# Nanobody contacts with a bacterial DNA repair methyltransferase

The target was a bacterial methylated-DNA--[protein]-cysteine S-methyltransferase, possibly a single domain of it. Its binding site combined a helical surface with a neighbouring loop and offered both hydrophobic and charged side chains.

Target sequence: MNFKEKVIKIVKAIPKGKVLSYGQVASLAGFPRGARHVGGVLMTESEKFKLPWHRVINAQGGLSTYRLGFASLQKRKLQKEGLKFNQKEKIKLKEYTWEPSASFLTKIGFSDEEALKELERQNT

Starting nanobody (VHH): QVQLQESGGGLVQAGGSLRLSCAASGTTFRFFIMGWYRQAPGKERELVAGIMLRGTALYADSVKSRFTISRDNAKNTVYLQMNSLKPEDTAVYYCAALRLSPDQEEYWGQGTQVTVSS

Here is the predicted structure of the unmutated complex.
């Protein structure tokens, strides 16, 4: 499974009410420095695979299109899913970040040991 | 580098229709999510409609079923068909182009006035 296929699987699986950052998706997909590549995949593949692209945000807990009104659409979608934004238009990542199960991680190509290490890395 | 130009605004009676156009230059249009926004006097800018690369459309609740966004990638143009217009639709309408990324790339048109009289 290549990087694009992993990104699609990961983003598709983000539950309602949860988020990942672009960098977190990239790390789970095996390319930790590939945050911009995640953005590219979302641009080209979200329609085809009906991806919940609104659940992918920046590493500061803010929206990827903060200045544009699409940030207001993304915010409204997340608010409808129960996420709360502070006065700086940010969410608390610790509260809303999805923690994939080890079972899910093995489905996208992690060994059992790699899956546990990845979950620990994300929680620190 | 992307330049956006809106057209098609004007004065219309309530219940009437208008079609806005936004022409893009300076880049390949098909690689951007496109949107229409509006700002009425004394109000905050709000999203009206957005359209993704393959034509999937998103609408504000207030305009759903009355407005239709579309794009013609060959002409680098996005359209907003506005039907059943109401006085509360009176605003300056802006075209915008953006990408999904950890960094934001956004471009705005200068706006076109839509006035709906009762």

Residues are numbered sequentially along each chain, not by an antibody scheme. All structures and binding effects here were computed, and only experiments could confirm them.

In the starting model, the nanobody's CDR2 hydrogen-bonded to target E47, while its framework met target G69, F70 and L73. In CDR3, L100 lay against target L42, M43 and W53, and D103 formed a salt bridge with target R36. Each variant was made from, and compared with, the best design so far, called the reference.

## CDR3's base and the residues facing target M43 and F70

Changing E to N at position 106 gave a poorer predicted binder. Near the base of CDR3, E106 had rested against target L68. Asparagine is shorter and uncharged, so either reach or charge may have mattered, but the variant could not be placed reliably on the target. The starting design remained the reference.

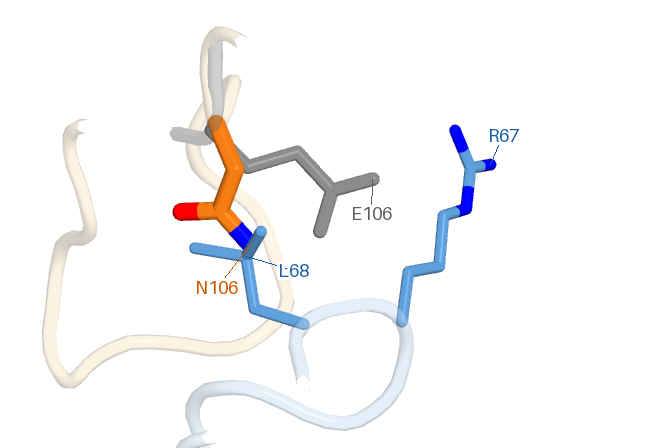
E to N at position 106, overlaid on the reference pose near target R67 and L68, with the old side chain gray, the new one orange and target residues blue. Each close-up shows one of several predicted models, with close polar atoms joined by dashes; the description keeps to bonds found in a majority of the models.

Together, F to Y at position 31 and G to S at position 50 were expected to enhance affinity. Both added a hydroxyl group. In CDR1, residue 31 only grazed target M43 before and after; in CDR2, residue 50 went from brushing target F70 to brushing F70 and L73. Binder I33 gained contact with target W53, while binder L53 and R99 lost theirs with target M43. These small changes did not clearly explain the gain or single out either substitution. Both were carried forward.

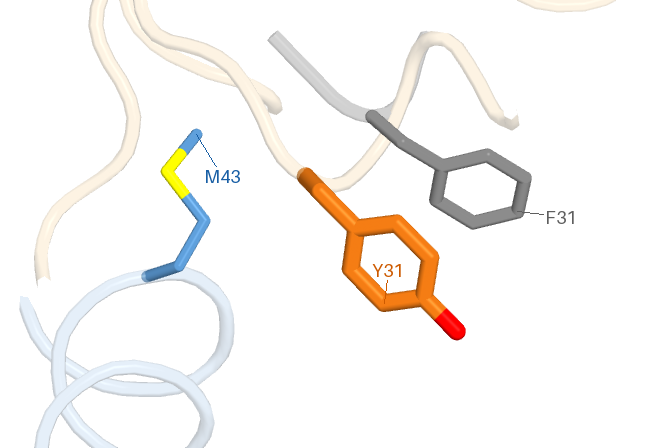
F to Y at position 31, beside target M43.

Combining R to Y at position 30, G to R at position 55 and E to N at position 106 made a far poorer predicted binder. In the reference, R30 in CDR1 had skimmed target M43, the backbone of G55 had hydrogen-bonded to target E47, and E106 had touched target Y66 and hydrogen-bonded to the F70 backbone. No dependable pose emerged. Losing a flexible glycine may have strained the CDR2 turn, although N106 had already been unfavourable alone. None was kept.

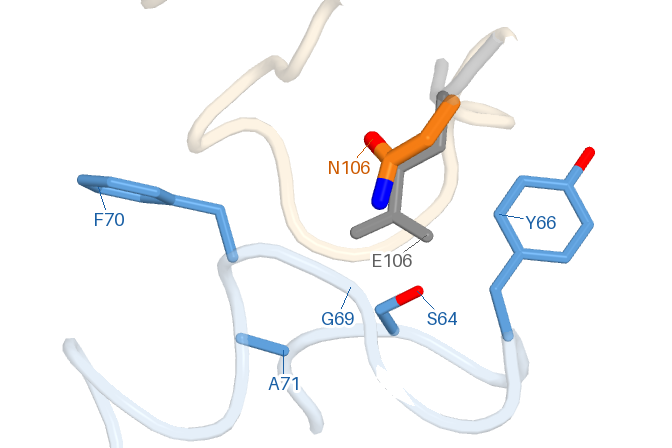
E to N at position 106, superimposed on the reference pose, with target S64, Y66, G69, F70 and A71.

## The CDR loops along the target helices

A variant with Y to F at position 31 and L to K at position 100 was expected to reduce affinity sharply. Binder Y31 had made only glancing contact with target M43, whereas L100 had nestled against target L42, M43 and W53. The new binding mode was uncertain, but the cost of burying a charged lysine among those hydrophobic side chains was a plausible cause. The reference stood.

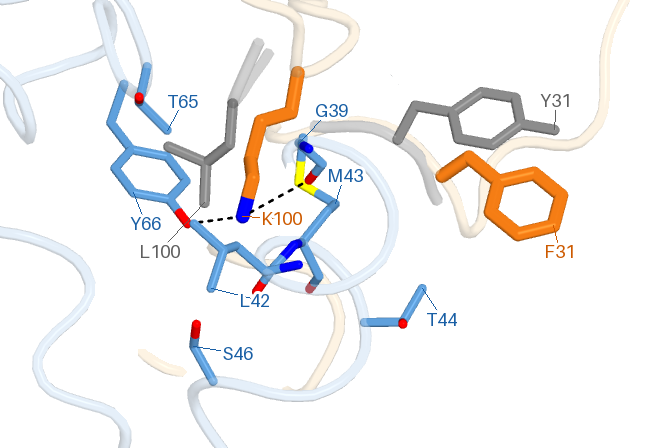
L to K at position 100 and Y to F at position 31, with target residues including G39, L42, M43 and T44.

Substituting Y to H at position 31, R to G at position 54 and P to H at position 102 produced a much poorer predicted binder. Beyond the light contact of Y31 with target M43, this altered two well-engaged residues. R54 in CDR2 had hydrogen-bonded to target E47 and the T44 backbone, and P102 in CDR3 had fitted against target Y22, A35 and R36. Adding glycine and removing proline could have loosened both loops, though there was no trustworthy pose to check. The set was dropped.

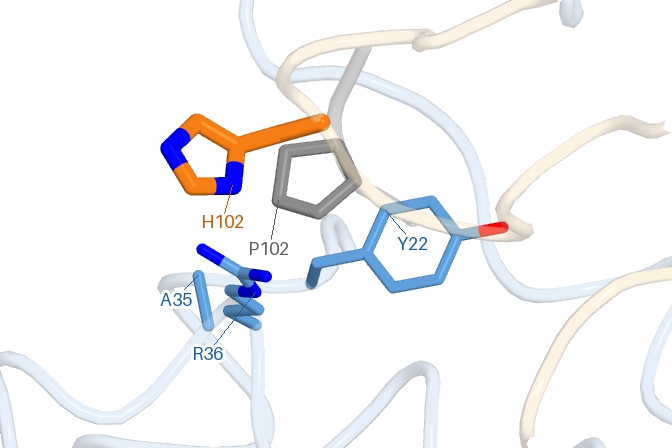
P to H at position 102, next to target Y22, A35 and R36.

With I to V at position 33, M to L at position 52 and P to W at position 102, predicted affinity fell steeply. I33 in CDR1 had contacted target M43, W53 and F70, and M52 in CDR2 had contacted target E47 and W53. Valine and leucine offered less reach, while tryptophan may have been too large for proline's place by target Y22, A35 and R36. The model settled on no convincing complex, and the reference was unchanged.

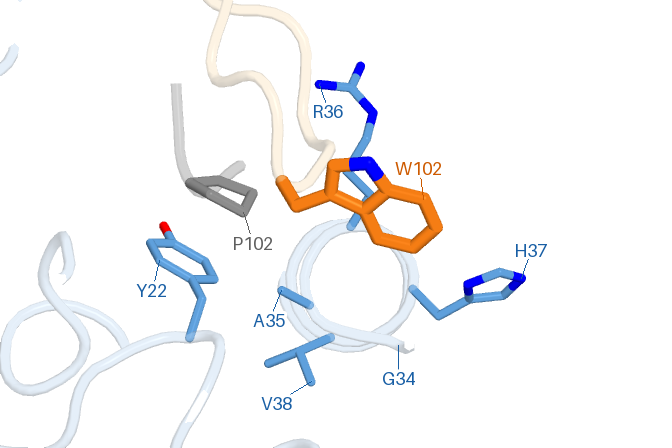
P to W at position 102, laid onto the reference pose beside target Y22 and G34 through V38.

The combination of I to L at position 33, L to Y at position 100 and S to G at position 101 was a better predicted binder. Y100 kept leucine's contacts with target L42, M43 and W53 and also reached Y22, G39 and T65, suggesting that its ring filled this patch more fully. Binder L33 retained target M43 and F70, but both it and M52 lost target W53. G101, like the serine before it, made only faint contacts and may have helped CDR3 adjust.

The pose also shifted, bringing binder Y31 against target G40 and T44 and letting framework Y37 hydrogen-bond to the backbone of target L68. The credit could not be divided among the substitutions, and all three entered the reference.

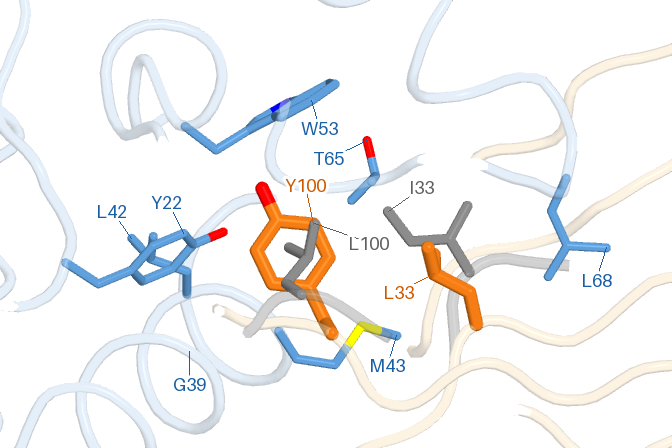
L to Y at position 100 and I to L at position 33, among target Y22, G39, L42, M43, W53, T65 and L68.

## The target loop and the adjoining hydrophobic patch

Exchanging L to I at position 58 left predicted affinity about the same. In this CDR2 position, both isomers lay against target G69, F70 and L73, so the surface seemed tolerant of where the side chain branched. Leucine stayed.

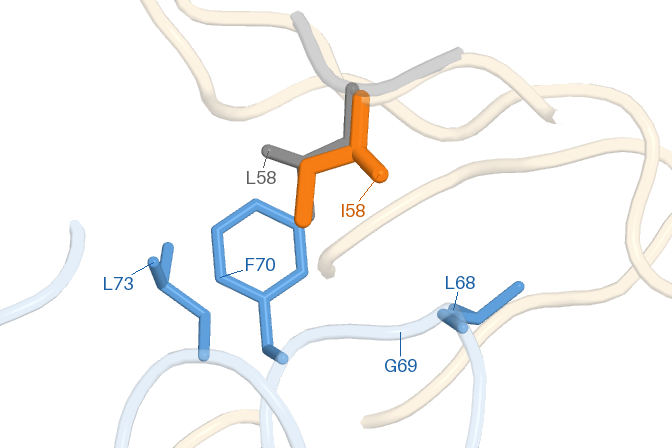
L to I at position 58, facing target L68, G69, F70 and L73.

Pairing G to Y at position 35 with Y to Q at position 100 was expected to reduce affinity greatly. G35 in CDR1 had sat just within reach of target L68, where a large ring might have caused crowding. Glutamine, meanwhile, lacked the aromatic face that Y100 had presented to target L42, M43 and W53. Either could have contributed, and the variant's placement was unresolved. Neither was retained.

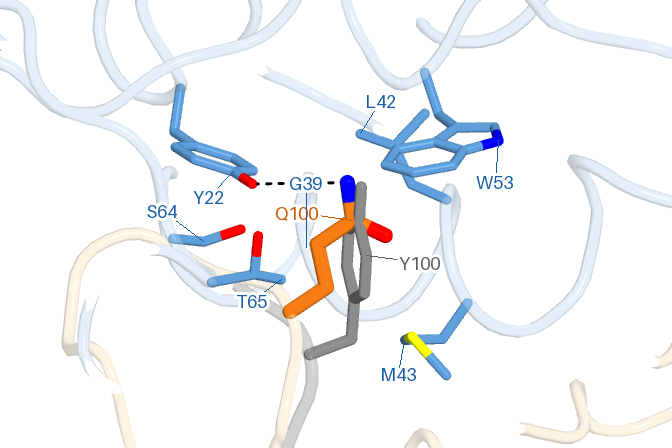
Y to Q at position 100, with target residues including Y22, L42, M43, W53 and T65.

On its own, L to M at position 98 yielded a better predicted binder. In the reference this CDR3 leucine had leaned on target R67 alone, whereas methionine lay along Y66, R67 and L68. Its longer, unbranched chain probably followed the target loop more closely. The gain came despite lost packing between binder L58 and target L73, and between binder E106 and W108 and target R67. M98 was carried forward.

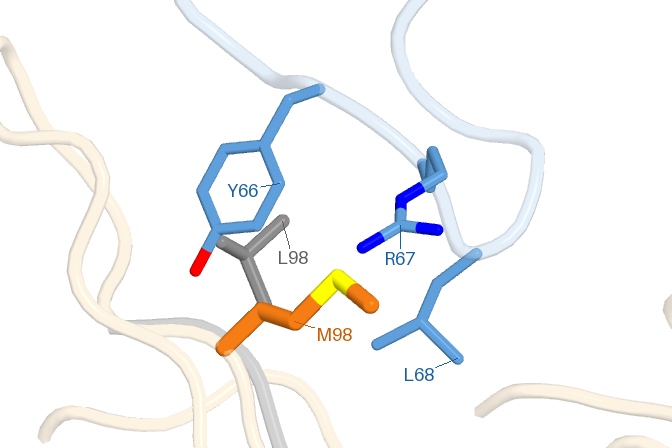
L to M at position 98, alongside target Y66, R67 and L68.

## CDR1, CDR2 and their neighbours

Reverting Y to F at position 31 gave a comparable predicted binder. Both rings contacted target G40 and T44, which suggested that the hydroxyl added little in this pose. The reference kept tyrosine.

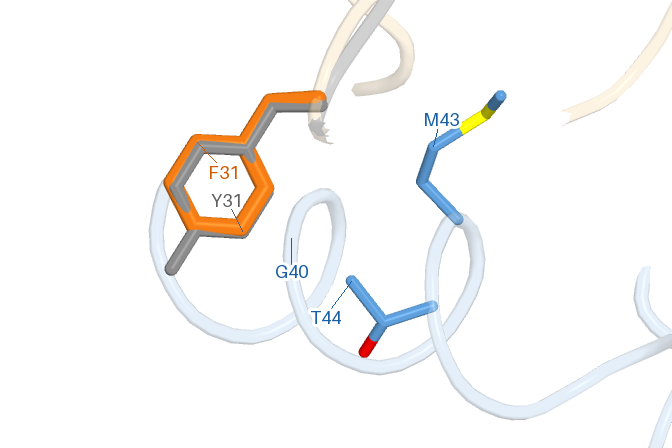
Y to F at position 31, near target G40, M43 and T44.

Introducing L to F at position 33 and M to F at position 52 was expected to reduce affinity substantially. L33 had been seated against target M43 and F70, but F33 merely brushed M43 and T65. Binder residue 52 kept target E47 and traded F70 for M43. Elsewhere, binder R30 lost target T44, and binder L53 lost its backbone hydrogen bond to target E47. Two rigid rings apparently fitted this space less well than the aliphatic chains, and both were discarded.

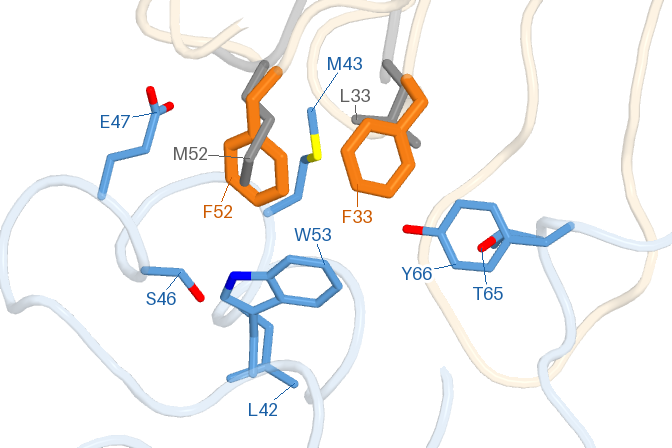
M to F at position 52 and L to F at position 33, with target residues including M43, E47, W53 and T65.

The variant carrying M to N at position 52, L to Q at position 53 and P to Y at position 102 was a far poorer predicted binder. M52 had touched target E47 and F70, while L53 had rested on target T44 and hydrogen-bonded through its backbone to E47. Polar amides may have weakened that packing, and tyrosine may have crowded proline's site at target Y22, A35 and R36. Without a reliable pose, the causes remained open. The reference was retained.

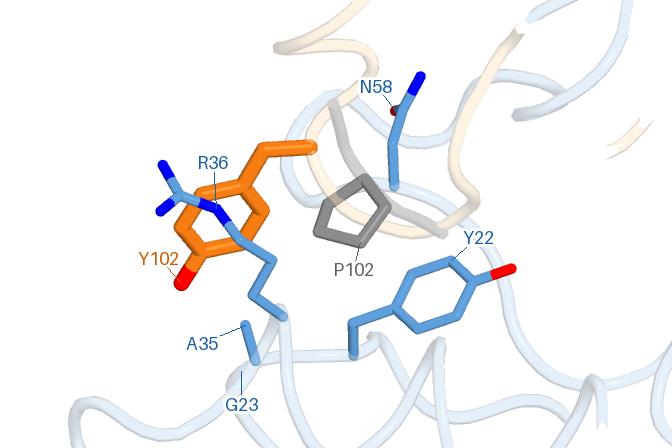
P to Y at position 102, near target Y22, G23, A35, R36 and N58.

Taken together, Y to W at position 31, S to R at position 50 and G to A at position 101 were expected to reduce affinity markedly. Y31 had lain on target G40 and T44, and G101 had skirted target Y22, G39 and S64. By this stage S50 sat against target L68 and hydrogen-bonded to its backbone, a close approach that probably left little room for arginine. However, every substitution added bulk and no clear binding mode emerged. None was adopted.

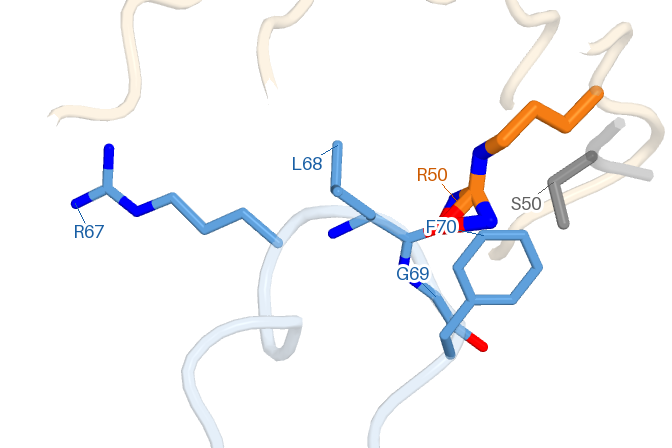
S to R at position 50, beside target R67, L68, G69 and F70.

A single substitution, L to S at position 33, made a much poorer predicted binder. Serine still touched target F70 but no longer reached M43, and a new hydrogen bond from framework Y37 to the backbone of target R67 did not compensate. The position appeared to need a hydrophobic side chain spanning both target residues, so leucine stayed.

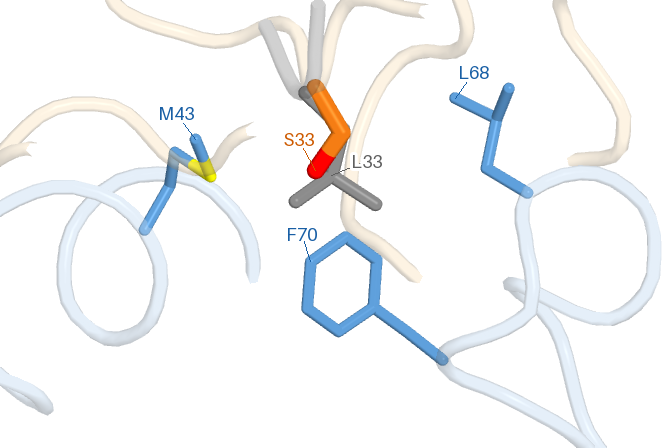
L to S at position 33, with target M43, L68 and F70.

## The whole interface

The best design overall was the variant that introduced M98, a far better predicted binder than the starting nanobody. It also carried Y31, L33, S50, Y100 and G101.

Final sequence: QVQLQESGGGLVQAGGSLRLSCAASGTTFRYFLMGWYRQAPGKERELVASIMLRGTALYADSVKSRFTISRDNAKNTVYLQMNSLKPEDTAVYYCAAMRYGPDQEEYWGQGTQVTVSS

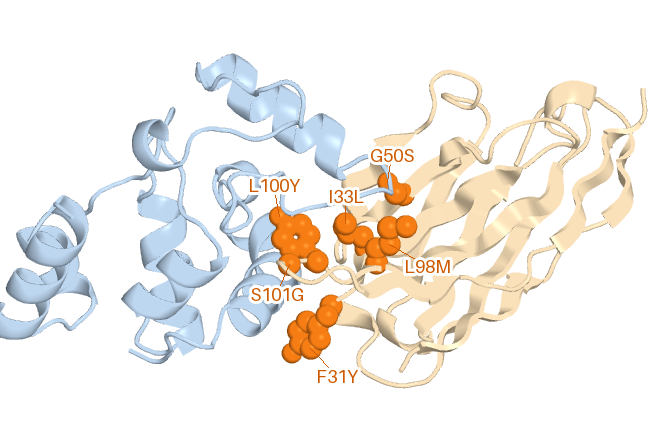
The final complex, with the target pale blue, the binder pale orange and side chains that differ from the start shown as orange spheres.

Against this target, the predictions favoured well-fitted hydrophobic side chains around M43: a tyrosine at binder position 100 reaching target L42 and W53, and a medium aliphatic residue at 33 bridging to target F70. Along the target loop they favoured flexible methionine at 98, with binder S50 and Y37 hydrogen-bonding to the backbone of target L68. Either F or Y served at binder position 31, and either L or I at 58.

Polar contacts surrounded this core. The backbone of binder residues 53 to 56 held target E47, binder D103 and E105 paired with target R36, and binder E106 paired with target R67. Compact P102 sat against target Y22, A35 and R36.

The predictions argued most directly against serine at binder position 33 and, in the starting design, asparagine at 106. They also disfavoured lysine or glutamine at 100, aromatic rings at 102, paired phenylalanines at 33 and 52, and bulky residues at 35, 50 or 55, though those warnings came only from variants with several substitutions.